# A helical minibinder against dynein light chain roadblock

The surface covered on dynein light chain roadblock, from Pseudocrenilabrinae, lay where the target's first helix met its β-sheet. Aliphatic side chains lined a groove between the two, and charged and polar residues formed its rim.

Target sequence: MGEEVEAQMKRIEATKGVIGTLVVDPDGVPIRSTLDQSMTLQYAGQLRQLVVLARSAVRDIDPQNDLSALRVRSKSNEIIVVTENNYLVIGIQKLPEPDVSMGMEKKRLLG

Starting minibinder, 65 residues: SEEEAEEEAKEARKEAKKAFKKIEKRAEKKGISVEEAIAEAFEEGELEELFYYLFILLAYFIILH

Co-folded model of the target and the binder:
């Protein structure tokens, strides 16, 4: 039971460039993290606020829709936020430098 | 295939919703807030099912990249 979750987390962390994962509850409290406390609190707080705004935008444009995931690409990394029942599951993936991704096609880790 | 990965993600989302409903029912049965039920489940190690499916979803979105 706990071993299955750790195995899944290790698979994600073994994906090239992944530097951290977090889970944040609906109140914005981080309940699982691979990062140190300072970075955990920074990501949880900032990304929760961003998700609130993104969800509002999605619903305002189409009230029958809802936010399911958010990708934030910055200069050095990409942050993936998956929302489910107001929980946030967050992955941070460091981007390779400019000469990138030729032949680096990954369709499946679970195959 | 991408179709198989999409189906796996759909099933994981469905299972995560079920796991969360169990927490909601726990809160209702005990007369406590959902936040308190989450904290209890976390301390008791009962969130592992929810985490399992949430991390499957995360893996899907990372790989879809």
């Amino acid at each position: 039971m706990g071993e299955e979750v750790e195995a899944q987390m290790k698979r994600i962390e073994a994906t090239k460039g992944v530097i951290g994962t977090l889970v944040v509850d609906p109140d914005g409290v981080p309940i699982r993290s691979t990062l140190d406390q300072s970075m955990t609190l920074q990501y949880a707080g900032q990304l929760r606020q961003l998700v609130v705004l993104a969800r509002s935008a999605v619903r305002d444009i189409d009230p029958q829709n809802d936010l399911s995931a958010l990708r934030v690409r910055s200069k050095s990394n990409e942050i993936i936020v998956v929302t489910e029942n107001n929980y946030l599951v967050i992955g941070i993936q460091k981007l390779p430098e400019p000469d990138v991704s030729m032949g680096m096609e990954k369709k499946r880790l679970l195959g | 295939s991408e179709e198989e990965a999409e189906e796996e993600a759909k099933e994981a989302r469905k299972e995560a919703k079920k796991a969360f409903k169990k927490i909601e029912k726990r809160a209702e049965k005990k007369g406590i807030s959902v936040e308190e039920a989450i904290a209890e489940a976390f301390e008791e190690g009962e969130l592992e099912e929810l985490f399992y499916y949430l991390f499957i979803l995360l893996a899907y979105f990372i790989i879809l990249h």

The binder laid its third helix along this groove, while its first and second helices reached the rim. All structures and binding effects described here came from computational prediction rather than measurement. Each candidate was made from, and compared with, the parent, meaning the best design up to that point. Edits were carried forward only when a candidate became the parent.

## 1. F55W and L58M

With F55W and L58M, predicted binding was weaker. In the parent's third helix, F55 lay against target residues including V5, M9 and I12, while L58 reached sheet residues such as I80 and V89. The candidate could not be placed reliably, so a poor fit of the bulkier indole or the more flexible methionine remained conjecture.

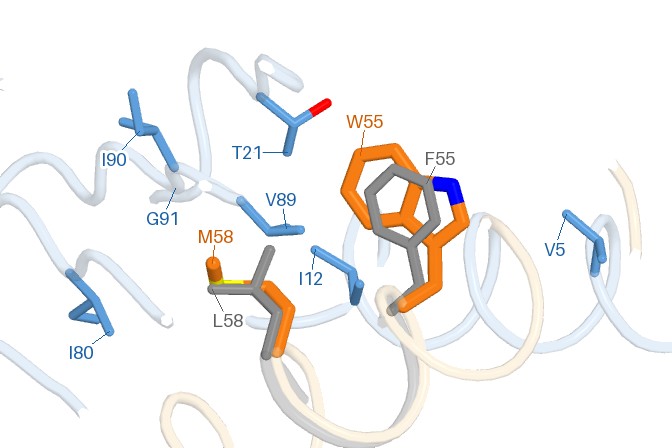
F55W and L58M, with old side chains gray, new ones orange, and target residues, including V5, I12, I80 and V89, blue. In every panel, a dashed line is a polar contact in that particular model; the text counts only contacts that most of the models share.

## 2. F51D

The F51D candidate was expected to be a weaker binder. F51, in the third helix, had covered target V5, V23, I31 and R32. No dependable binding geometry emerged, but a short carboxylate would plausibly leave this largely nonpolar patch unfilled and be costly to bury.

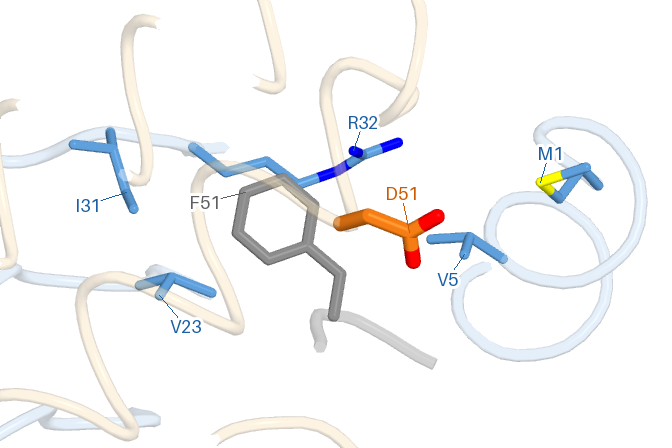
F51D, overlaid on the parent's pose, with target V5, V23, I31 and R32.

## 3. K17Q

K17Q left predicted binding about the same, and the parent was retained. In the first helix, a lysine resting against target E84 became a glutamine hydrogen-bonded to it. The bond brought no evident benefit, perhaps because water competes well for polar groups at the rim.

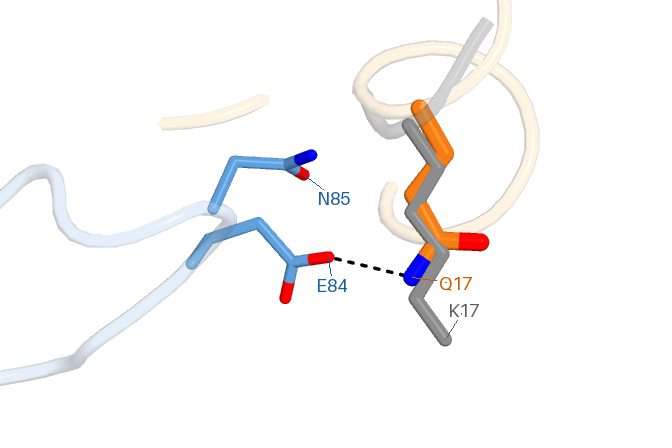
K17Q beside target E84 and N85.

## 4. K17Q and A59F

Combining K17Q with A59F made predicted binding stronger, and this candidate became the parent. Q17 stayed against target E84. In the third helix, A59 had touched only target I12, whereas the phenyl ring also reached R11, whose long side chain offers a surface for an aromatic group. Since K17Q alone had been neutral, A59F probably supplied the gain.

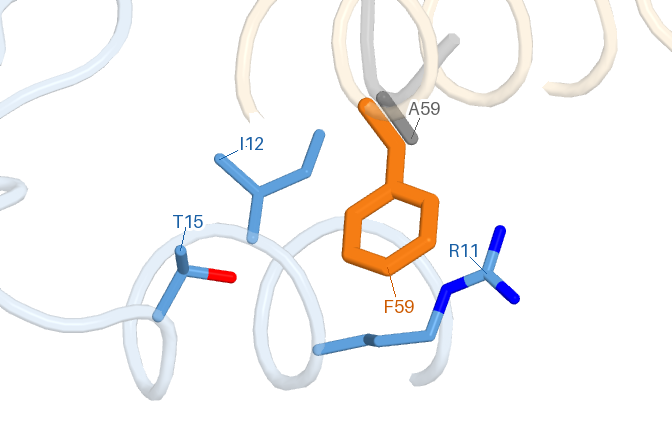
A59F with target R11, I12 and T15.

## 5. E48F and E49I

Predicted binding was far weaker after E48F and E49I. Near the start of the third helix, E48 had met target M1, G2 and V5, and E49 had met M1. The candidate's placement was uncertain. Acidic side chains may have suited the target's amino-terminal end better than hydrophobic ones did.

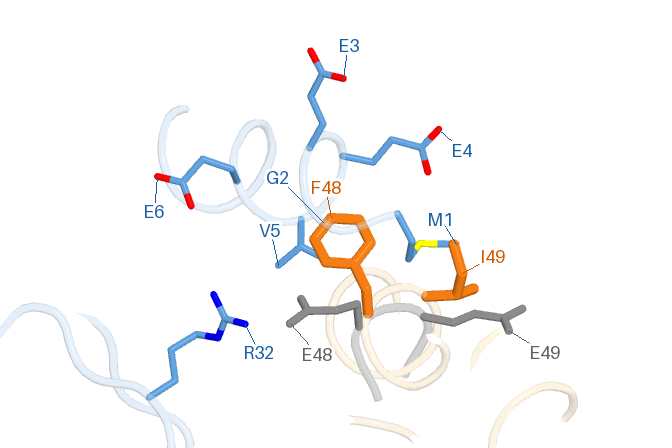
E48F and E49I, overlaid on the parent's pose, with target M1 through E6 and R32.

## 6. E48Y

E48Y alone gave a candidate expected to be a weaker binder. Its complex was too uncertain to show what replaced the glutamate's contacts with target M1, G2 and V5. Both candidates with a ring here had lost ground, suggesting a preference for the carboxylate, which had formed a salt bridge with target R32 in the starting design.

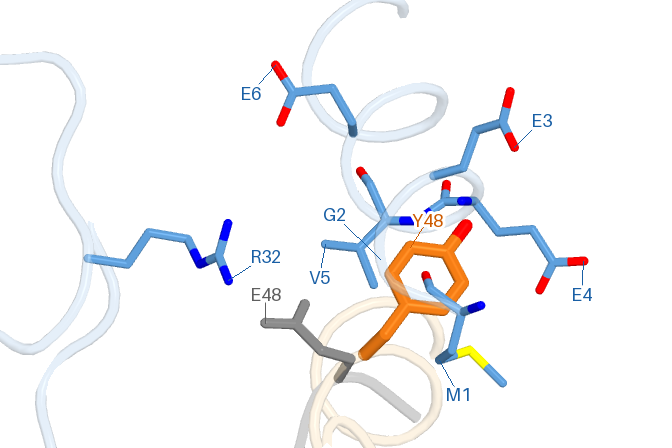
E48Y, overlaid on the parent's pose, near target M1, G2, V5 and R32.

## 7. F59Y

After F59Y, predicted binding was essentially unchanged, so phenylalanine stayed. Tyrosine lay against the same target residues, R11 and I12. The shared ring appeared to be the useful feature, with the hydroxyl merely tolerated.

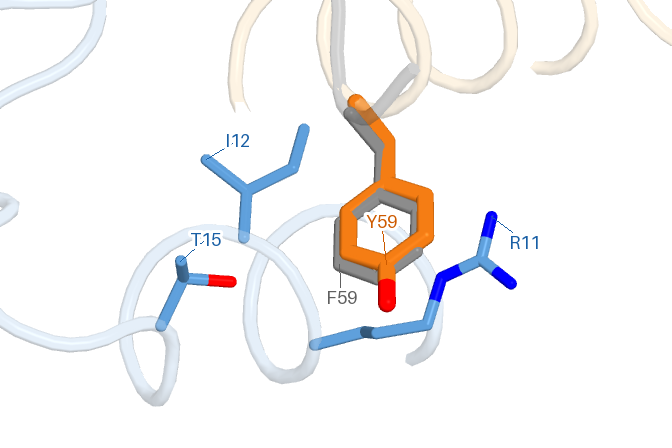
F59Y with target R11, I12 and T15.

## 8. E8D and A16F

The candidate carrying E8D and A16F was expected to be a stronger binder and became the parent. Both edits lay in the first helix, where neither acid at position 8 made lasting contact with the target. A16 had only grazed target E84; F16 rested against E84 and N85, and the binder's neighbouring Q17 hydrogen-bonded to both. Fuller coverage of the rim was a plausible explanation, although neither edit was tested alone.

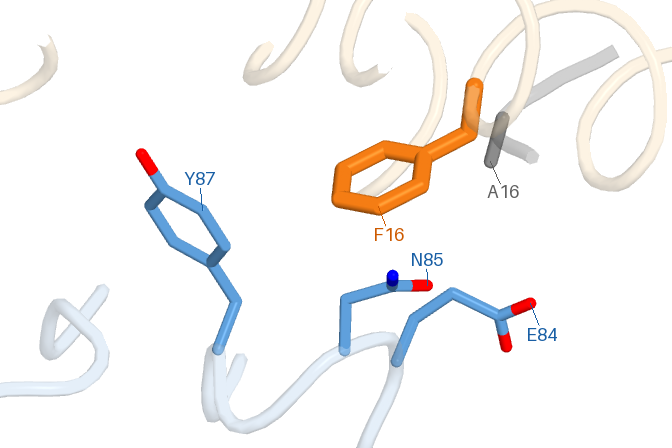
A16F with target E84, N85 and Y87.

## 9. F20L and F59A

Together, F20L and F59A made predicted binding weaker. In the first helix, L20 kept the contact with target N85 and added Y87, while A59 kept target I12 but lost R11. The loss agreed with the earlier evidence for a ring at binder position 59, though F20L may have contributed.

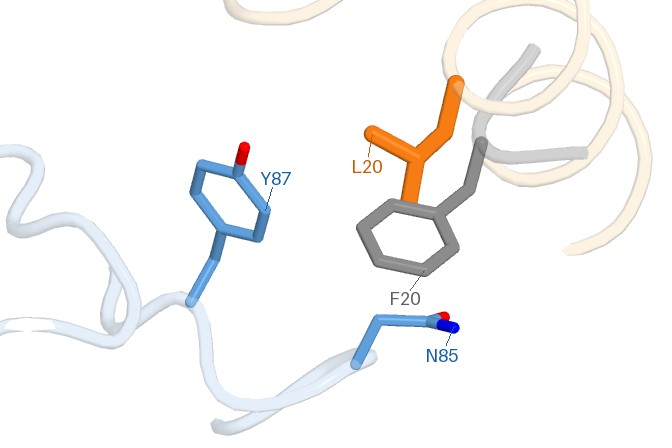
F20L beside target N85 and Y87.

## 10. L47A and F59I

Weaker predicted binding followed L47A and F59I. Shortening L47, in the third helix, removed a glancing contact with target Y87, from which the binder's L50 and L54 also withdrew. I59 touched target I12 without reaching R11. A branched aliphatic group may have been a poor substitute for the ring, but the two effects were not separated.

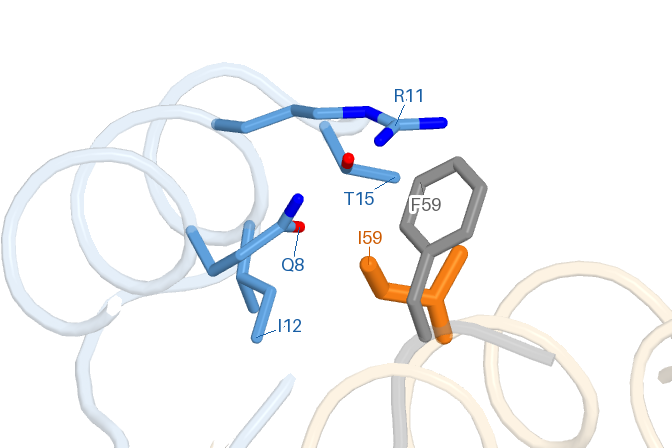
F59I with target Q8, R11, I12 and T15.

## 11. I38G

I38G made predicted binding far stronger, and the candidate became the parent. This second-helix isoleucine had only brushed target P26 and Y87, and glycine retained just a marginal contact with Y87. Elsewhere, the binder's L58 gained target T21, and a like-charge approach between the binder's E35 and target D27 disappeared.

Removing the side chain may have let the binder settle more favourably. Glycine usually destabilizes a helix, however, and these modest contact changes did not fully explain so large an effect.

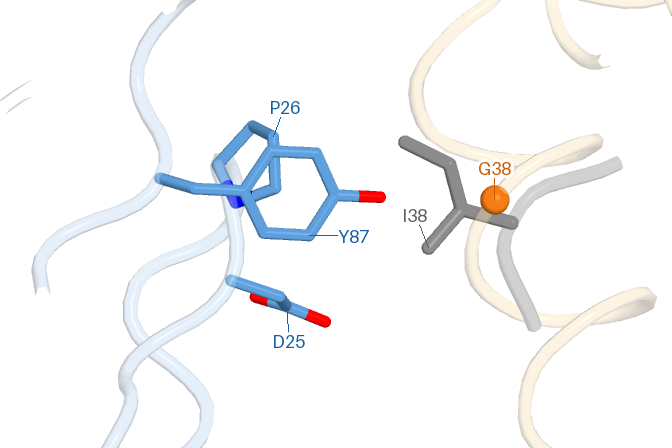
I38G near target D25, P26 and Y87.

## 12. F59E and F61Y

The F59E and F61Y candidate was expected to be a weaker binder. E59 kept target I12, formed a salt bridge with R11 and hydrogen-bonded to Q8. Further along the third helix, Y61 added target I80 while preserving contacts with A69 and V82 and a backbone hydrogen bond to R71. The binder's Y52 and I56 both lost target Q8. The new polar bonds may not have repaid the loss of the ring, though F61Y could also have carried a cost.

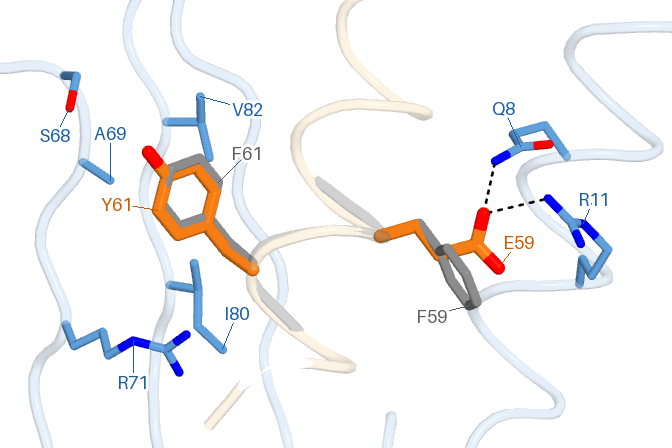
F59E and F61Y with target Q8, R11, A69, R71, I80 and V82.

## 13. F16M and F42Y

Predicted binding was weaker with F16M and F42Y. In this parent F16 spanned target E84, N85 and Y87; methionine reached only E84, and the binder's Q17 lost its hydrogen bond to that residue. In the second helix, Y42 stayed against target I31 and added a hydrogen bond to its backbone. Reduced coverage of the rim may have outweighed that bond, but neither edit was isolated.

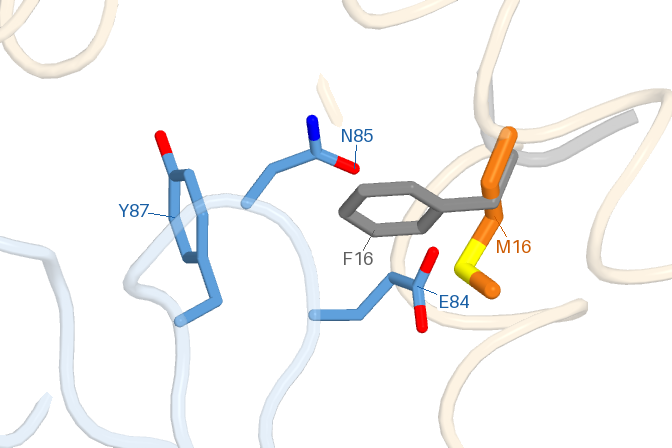
F16M with target E84, N85 and Y87.

## 14. F59A and F61Y

Pairing F59A with F61Y yielded weaker predicted binding. Alanine gave up target R11 and retained I12, while Y61 again added target I80. Removal of the ring at binder position 59 fitted the earlier pattern. Because F61Y appeared only alongside such a removal, its own effect remained unknown.

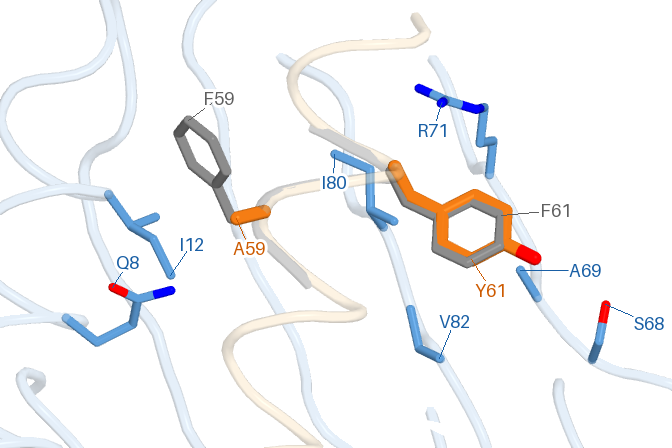
F59A and F61Y with target Q8, I12, A69, R71, I80 and V82.

## 15. F20L and F59H

With F20L and F59H, the candidate was expected to be a far weaker binder. L20 held target N85 but lost Y87, the contact it had gained in candidate 9. H59 touched target I12 but not R11, suggesting that a smaller, more polar ring could not stand in for phenylalanine. The contacts did not clearly account for the size of the drop.

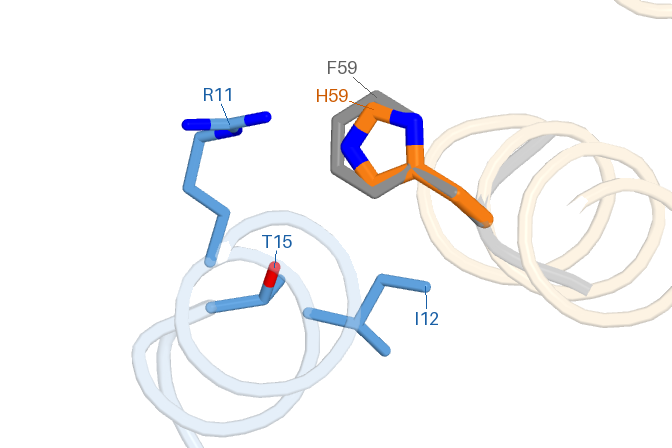
F59H with target R11, I12 and T15.

## 16. L47I and L57N

L47I and L57N left predicted binding far weaker. Binder position 47 remained marginal to the interface. L57, in the third helix, had lain across target V82 and E84, whereas asparagine met only V82; the binder's adjacent L58 also lost target T21. An amide without a hydrogen-bond partner on the target was probably ill suited to this spot, although the β-branched I47 could also have strained the helix.

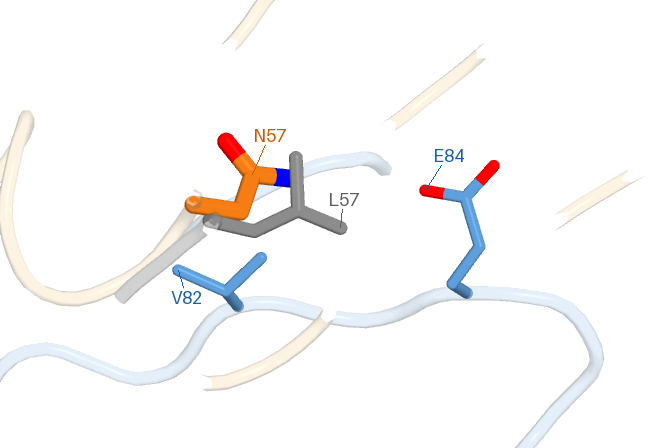
L57N beside target V82 and E84.

## 17. Y52Q and I62V

The candidate with Y52Q and I62V was expected to be a weaker binder. Both edits made third-helix side chains smaller. Y52 had stretched across target M1, E4, V5 and Q8, of which glutamine kept only E4. I62 had met target T15 and V18, while valine reached only T15. Either loss of coverage could have been responsible.

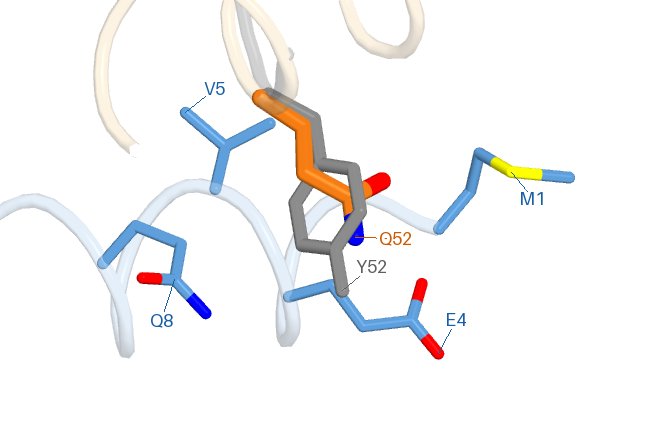
Y52Q with target M1, E4, V5 and Q8.

## The best design and the target's preferences

Candidate 11 was the best overall. It carried E8D, A16F, K17Q, I38G and A59F, its interface was modelled with confidence, and it was expected to be a far stronger binder than the starting design.

Final sequence: SEEEAEEDAKEARKEFQKAFKKIEKRAEKKGISVEEAGAEAFEEGELEELFYYLFILLFYFIILH

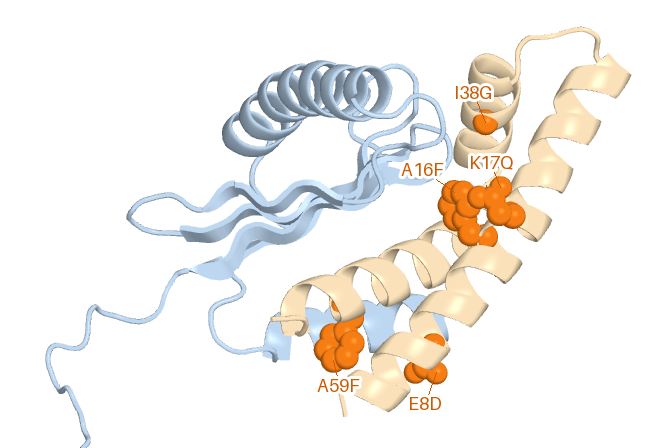
The final complex, with the target pale blue, the binder pale orange, and side chains that differ from the start as orange spheres.

The predictions favoured a large hydrophobic face on the binder's third helix. F51, F55 and L58 filled the groove, flanked by L54, L57, F61 and I62, while Y52 covered the start of the target's first helix. Binder position 59 did best with phenylalanine or tyrosine spanning target R11 and I12, and position 48 with glutamate near target R32. At the rim, the favoured design set the rings of F16 and F20 against target N85 and Y87, with the binder's R13 and Q17 as polar partners for target E84. Glycine was strongly preferred to isoleucine at binder position 38.

The predictions argued against aspartate at binder position 51 and an aromatic ring at 48. Paired edits also cautioned, less directly, against tryptophan at 55 with methionine at 58, a polar group at 57, and smaller side chains at 16, 20, 52, 59 and 62. Added hydrogen bonds or salt bridges did not reliably strengthen predicted binding, and preserving broad nonpolar contact was the better-supported choice.